# Fitting a minibinder to an open strand and its hydrophobic flank

The surface covered here is an exposed stretch of β-strand beside a broad hydrophobic patch, with polar loops around the rim. It belongs to a protein from Lithohypha guttulata annotated as phosphatidylinositol 3,4,5-trisphosphate-dependent Rac exchanger 2. Every structure and outcome below is computed, and none has been measured.

Target sequence: MALTPSTNPLVWIDCEMTGLDPNTDRILSISCYITDHELNLIDKKGYHTIVSTPKSVLDAMGEWCQRTHTANGLVEACLSSSAISAELASTQLLAVHADKMFLMQQPWAPVLKHLHYRILDVSAIKEATRRWCNDDVLTGVPMKKLTHSADEDIRESIEEARYYMGLFRGFNNAQGRGGQDARDGMKSAEGG

The starting 64-residue minibinder: SPSFSSVLVIVADGPGVTVEEVFELLSLILPLQAKRDDDDDASEEDKELYREAMSVLISMMRSQ

Binder residues 8 to 11 form a strand that pairs with the target's own, and two helices lie across the neighbouring surface. Each variant builds on the best design so far and is compared with it. Target residues are always marked as such; all others belong to the binder.

## The first helix and its surroundings

R36F replaces an arginine in the first helix that hydrogen-bonds to the backbone of target N23. With this substitution, the predicted complex holds about as well as before. The phenylalanine only grazes target R26, suggesting that the hydrogen bond is dispensable. R36 stays.

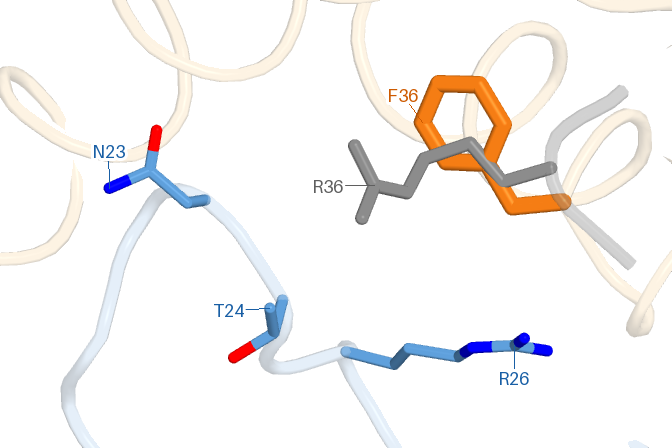
R36F near target N23 and R26, with the old side chain gray, the new one orange and target residues blue. Each close-up shows one of several predicted models, with close polar atoms joined by dashes; the text follows the consensus of the predictions, so the two can differ.

E21S shortens a glutamate that rests on target L115 and hydrogen-bonds to the backbone of target H116. Following this substitution, the modelled complex is more stable. Serine keeps only the leucine contact, perhaps sparing the cost of holding a charge against a greasy surface. E21S is carried forward.

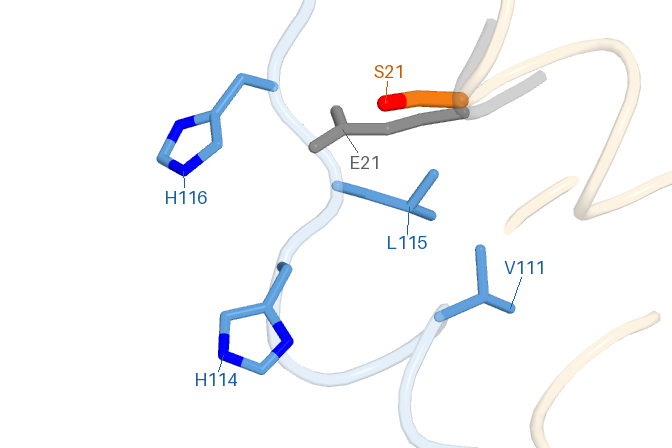
E21S beside target L115 and H116.

S3T, V17R and R51A come together. S3 brushes target W64, loop residue V17 meets target R118, and R51, in the second helix, lies against target P22 and N23. The trio yields a binder expected to grip just as firmly. T3 and R17 make only glancing contacts, while A51 still reaches target N23. These positions seem tolerant, but nothing is kept.

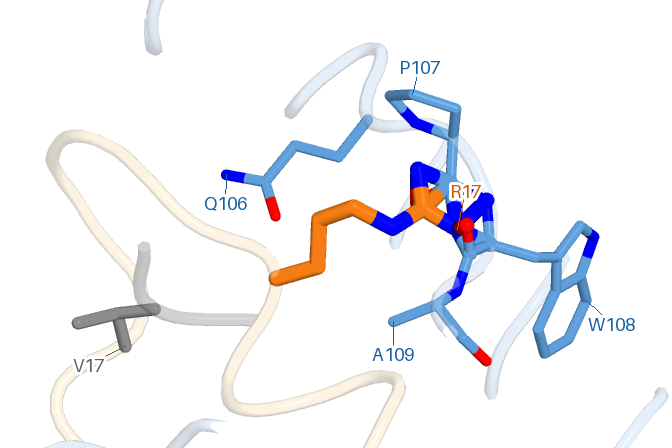
V17R near target Q106 and W108, with the old binder laid onto the new pose.

The next variant pairs L8K with F23Y. L8 shares backbone hydrogen bonding with target I13 and leans on target I119, while F23 sits among target C32, L93, V96 and H97. Here's the deal with this variant: it is predicted to bind better. K8 keeps the backbone pairing without the I119 contact, and Y23 adds target I34. A more completely filled pocket may help, though neither substitution is isolated. Both are carried forward.

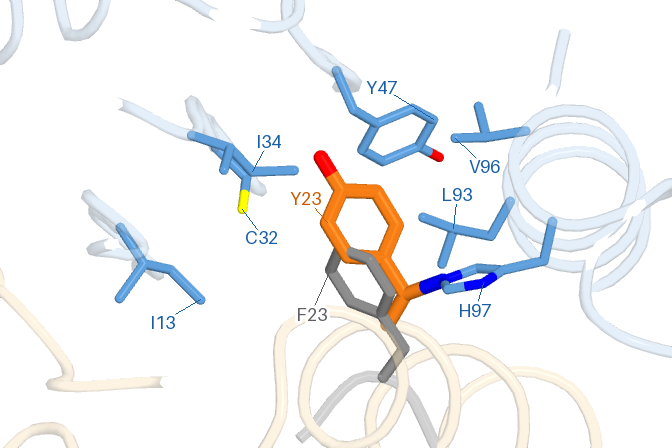
F23Y among target C32, I34, L93, V96 and H97.

Q33E, A34M and S59T follow. Q33 touches target R26 and I27, A34 skims target A86 and E87, and S59 hydrogen-bonds to target Y117 through both backbone and side chain. Owing to these substitutions, the computed complex weakens sharply. E33 keeps a hydrogen bond to the target I27 backbone but loses its packing there, M34 presses closer to its neighbours, and T59 retains only the backbone bond. Crowding is possible, but the contacts hardly explain so large a drop. All three are discarded.

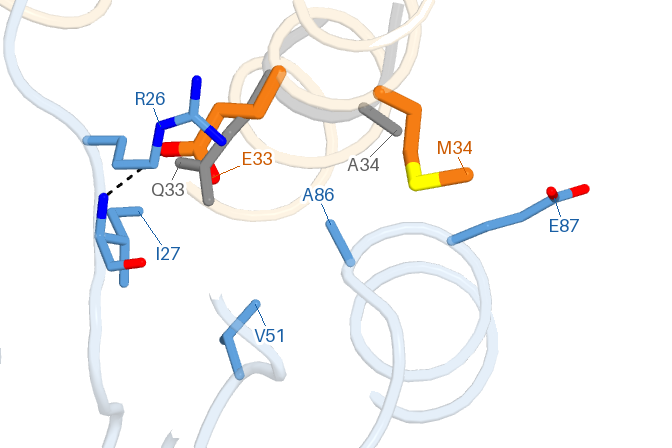
Q33E and A34M near target R26, I27, A86 and E87.

## The strand and its flanking contacts

D13H alters the loop just after the strand, where aspartate touches target N8 and P9 and forms a salt bridge with target R118. After the swap, the complex is predicted to be less stable. Histidine finds no lasting partner, probably because a mostly neutral ring cannot replace a snugly placed carboxylate. D13 stays.

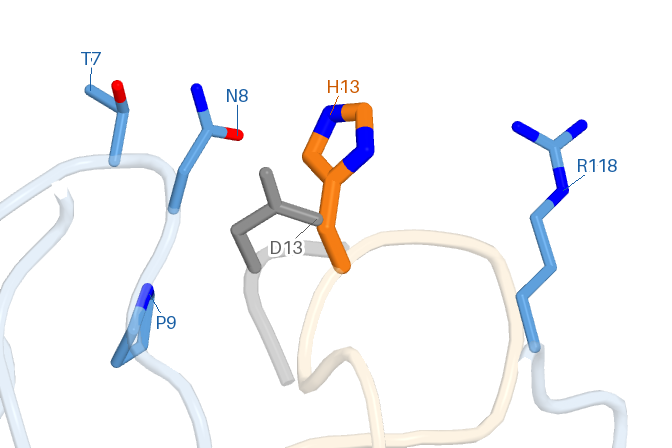
D13H near target N8, P9 and R118.

F4L, L30V and D37L change three separate anchors. F4 rests on target G19, L20 and W64, L30 nestles against target I27, A86, A89 and S90, and D37 forms a salt bridge with target R26. The resulting binder grips less firmly in the model. L4 loses steady contact, V30 trades target I27 for L93, and L37 touches the arginine without pairing with its charge. Any of these could be responsible, and none is kept.

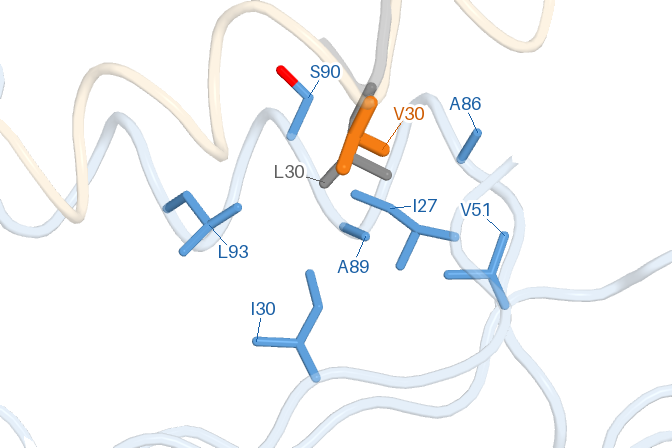
L30V among target I27, A86, A89, S90 and L93.

D13Y puts a tyrosine in place of the aspartate that pairs with target R118. This variant is predicted to bind far worse. Y13 lies against target H116 and R118 and makes a backbone hydrogen bond with the histidine, but the salt bridge disappears, as does the backbone bond from A12 to target P9. The bulky ring seems to displace the loop, and it is dropped.

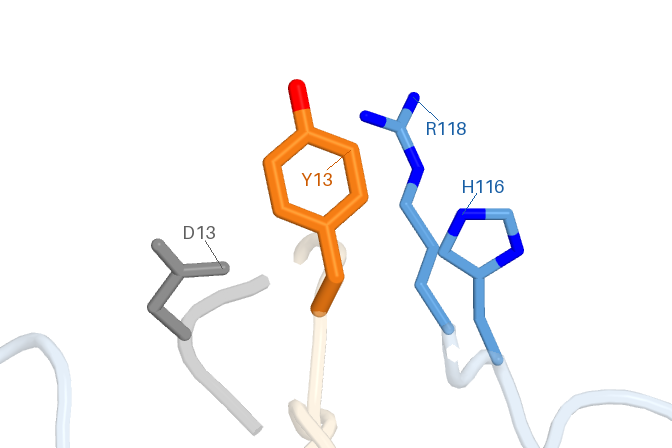
D13Y beside target H116 and R118, with the old binder laid onto the new pose.

K8L and A12V bracket the strand, where K8 and A12 pair through their backbones with target I13 and P9, respectively. Owing to the two substitutions, the modelled complex weakens. Both backbone bonds survive, L8 regains target I119 and V12 adds target V11, but D13 loses target N8. The branched valine may nudge the loop, though it is not tested alone. Neither is kept.

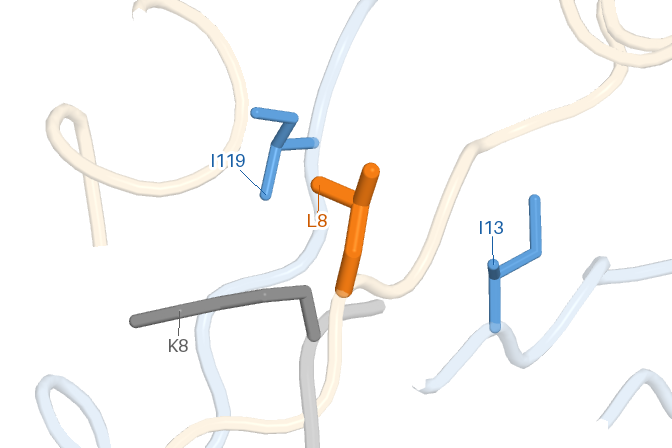
K8L beside target I13 and I119.

## The helix face and the turn beside it

L25E places a charge in the first helix, where leucine makes only faint contact with target L112. Following this substitution, the predicted complex is much less stable. Glutamate touches target V111, H114 and L115 and hydrogen-bonds to target Y117 and the L115 backbone. Those bonds probably cannot repay burying a carboxylate, and the leucine may also support the binder's own fold. L25 stays.

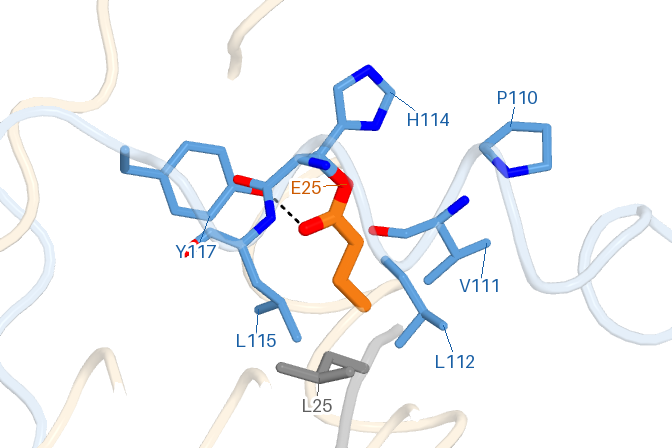
L25E near target V111, L112, H114, L115 and Y117.

A12L, Y23A and S59A affect the backbone partner of target P9, the ring in the pocket by target C32 and I34, and the serine bonded to target Y117. Together they yield a binder expected to grip far less firmly. L12 moves from target P9 to Y117, A23 reaches only target H97, and A59 has no lasting contact. The emptied pocket is a plausible cause, but all three sites suffer, and the set is discarded.

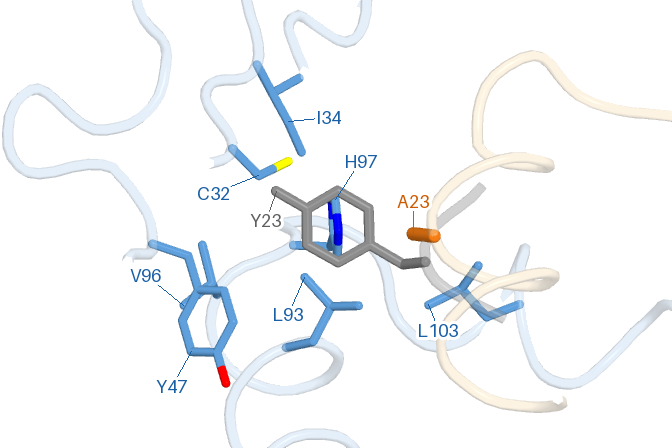
Y23A among target C32, I34, L93, V96 and H97.

D13E keeps the charge facing target R118 and lengthens the side chain by one carbon. The verdict on this variant is that it is predicted to bind worse. The salt bridge survives, but residue 13 leaves target N8 and P9 for H116, and A12 loses its bond to target P9. Taken with histidine and tyrosine, this suggests that the site needs aspartate's short reach as well as its charge. D13 stays.

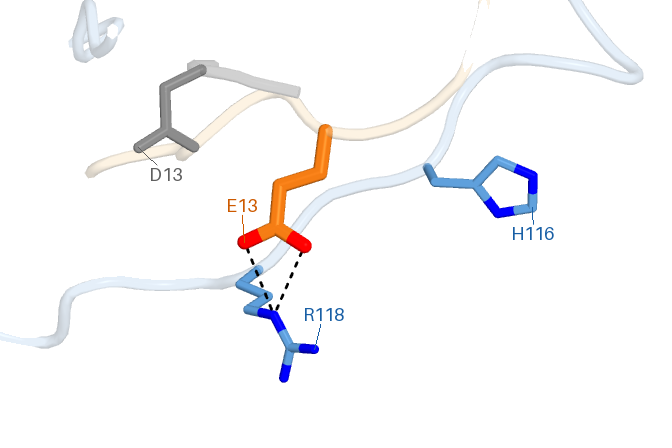
D13E beside target H116 and R118, with the old binder laid onto the new pose.

F4S, K8L and Y23F remove the ring on target L20 and W64 and reverse two earlier substitutions, at the strand position opposite target I13 and in the pocket by target I34. With these changes, the computed complex weakens. S4 hydrogen-bonds to target E16, L8 touches target I119, and F23 loses target I34 and V96. That fits a preference for tyrosine without proving one. None is kept.

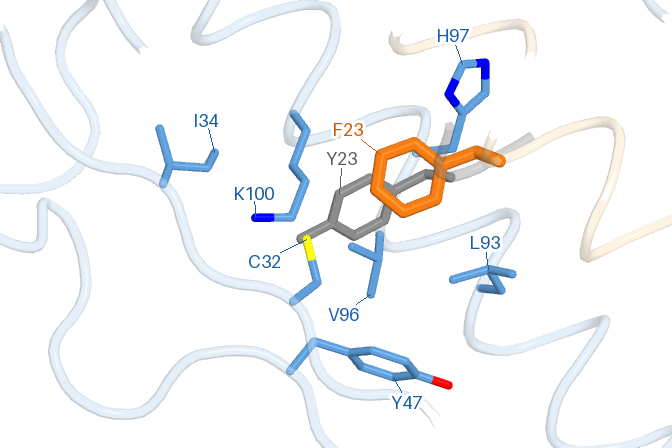
Y23F among target C32, I34, L93, V96 and H97.

## The second helix and the rim

S59W and M61L sit near the binder's C-terminus, where S59 bonds to target Y117 and M61 spans target I13, C15 and M17. Following both substitutions, the modelled complex is less stable. Tryptophan merely brushes the tyrosine, and leucine misses target I13. Poorer fit at either site could explain this, and both are dropped.

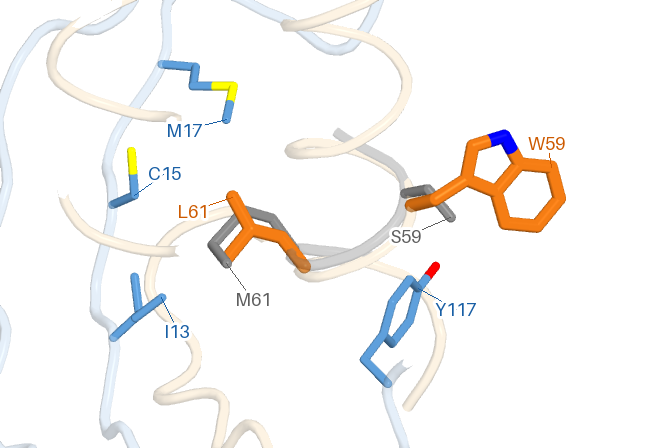
M61L and S59W near target I13, C15, M17 and Y117.

K8L now comes with S59D, changing the backbone partner of target I13 and the serine on target Y117. The pair yields a binder predicted to grip just as firmly. L8 packs against target I13 and I119, while D59 keeps only its backbone bond. Unless the effects cancel, neither the lysine nor the serine hydroxyl is essential. The best design so far is unchanged.

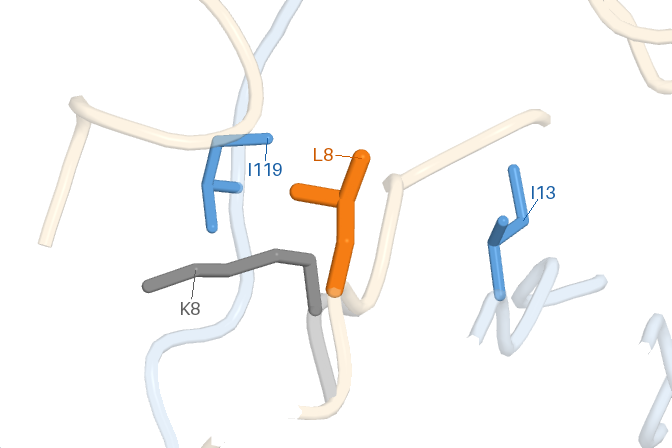
K8L next to target I13 and I119.

S6G, P31K and D41S involve residues with little hold on the target. S6 skims target I13 and D14, P31 in the first helix touches target S90, and D41 has no steady partner. So here's the deal: this variant is predicted to bind better. The new residues make scant contact, but S27 gains hydrogen bonds to target S90. Proline lacks the backbone NH that helices rely on, so removing it may let the helix settle, though that effect is not isolated. All three are carried forward.

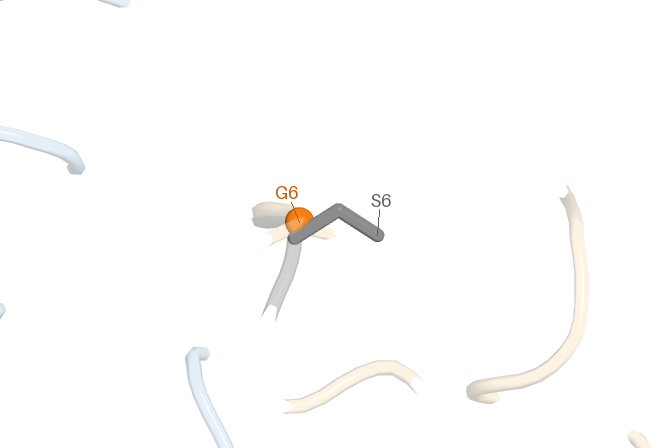
S6G, with no target residue close enough to be drawn.

I29V and S55Y change one residue in each helix: I29 rests on target I27, and S55 grazes target P22. With both in place, the predicted complex stays as intact as before. V29 keeps its contact and Y55 lies against the proline, while S59 loses its side-chain bond to target Y117. Gains and losses may balance, and neither substitution is kept.

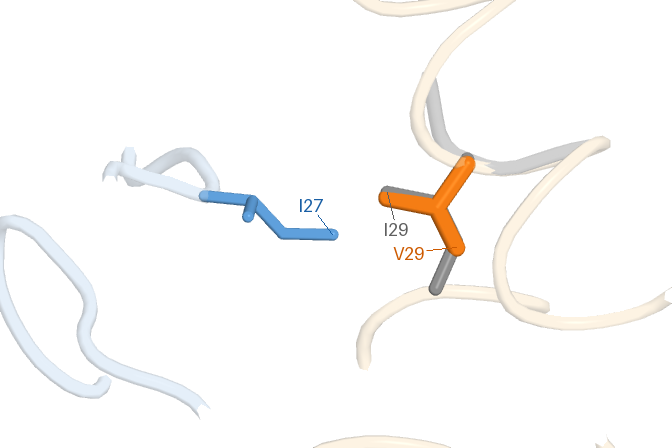
I29V beside target I27.

F4T and I10V alter a ring that now only brushes target C15, E16 and M17, and a strand residue paired with target V11. Following these substitutions, the modelled complex is equally stable. T4 touches target M17, and V10 keeps the pairing while meeting target Y117. Valine and isoleucine both suit strands, which may explain the tolerance at position 10. Neither is adopted.

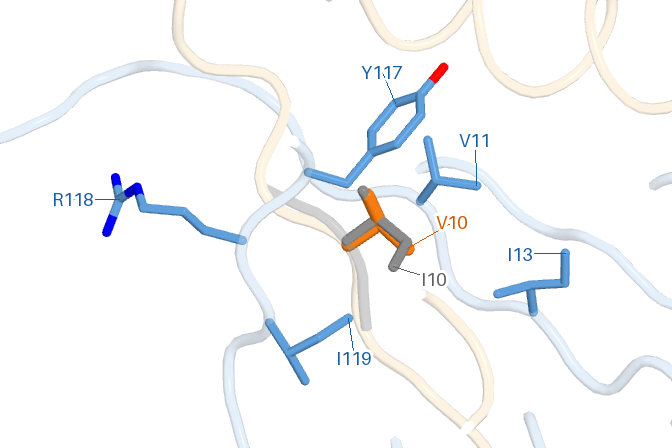
I10V near target V11 and Y117.

## What this target wants

The best design overall carries S6G, L8K, E21S, F23Y, P31K and D41S. It is predicted to bind far better than the start, with a confidently modelled interface.

Final sequence: SPSFSGVKVIVADGPGVTVESVYELLSLILKLQAKRDDDDSASEEDKELYREAMSVLISMMRSQ

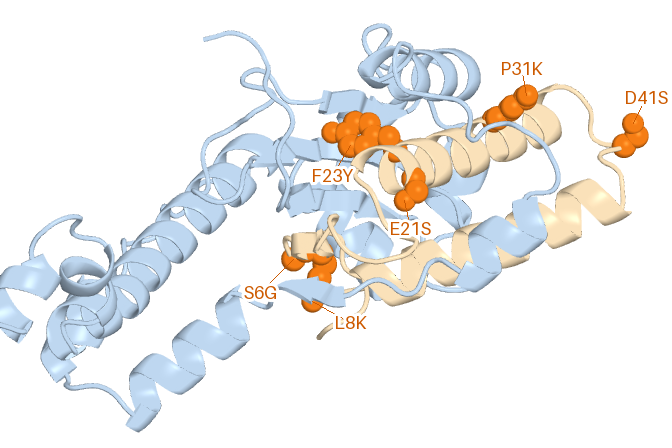
The final complex, with the target pale blue, the binder pale orange and side chains that differ from the start as orange spheres.

The predictions favor a strand at positions 8 to 11 that pairs with target V11, I13, R118 and L120, followed by a small residue at 12 and aspartate at 13 to meet target R118. They favor an aromatic ring at 23, probably tyrosine, in the pocket by target C32, I34 and H97, along with serine at 21 and a hydrophobic residue at 25.

Hydrophobic L26, L30, M54, L57, I58 and M61 cover the patch around target M17, I27 and L93, while S27, D37 and S59 supply polar contacts with target S90, R26 and Y117. Evidence for these is less direct, since none is changed alone.

The models argue against a longer or bulkier residue at 13 and a negative charge at 25, and more tentatively against an emptied pocket at 23 or proline at 31. Extra contacts alone are a poor guide, because they also appear in variants predicted to bind far worse.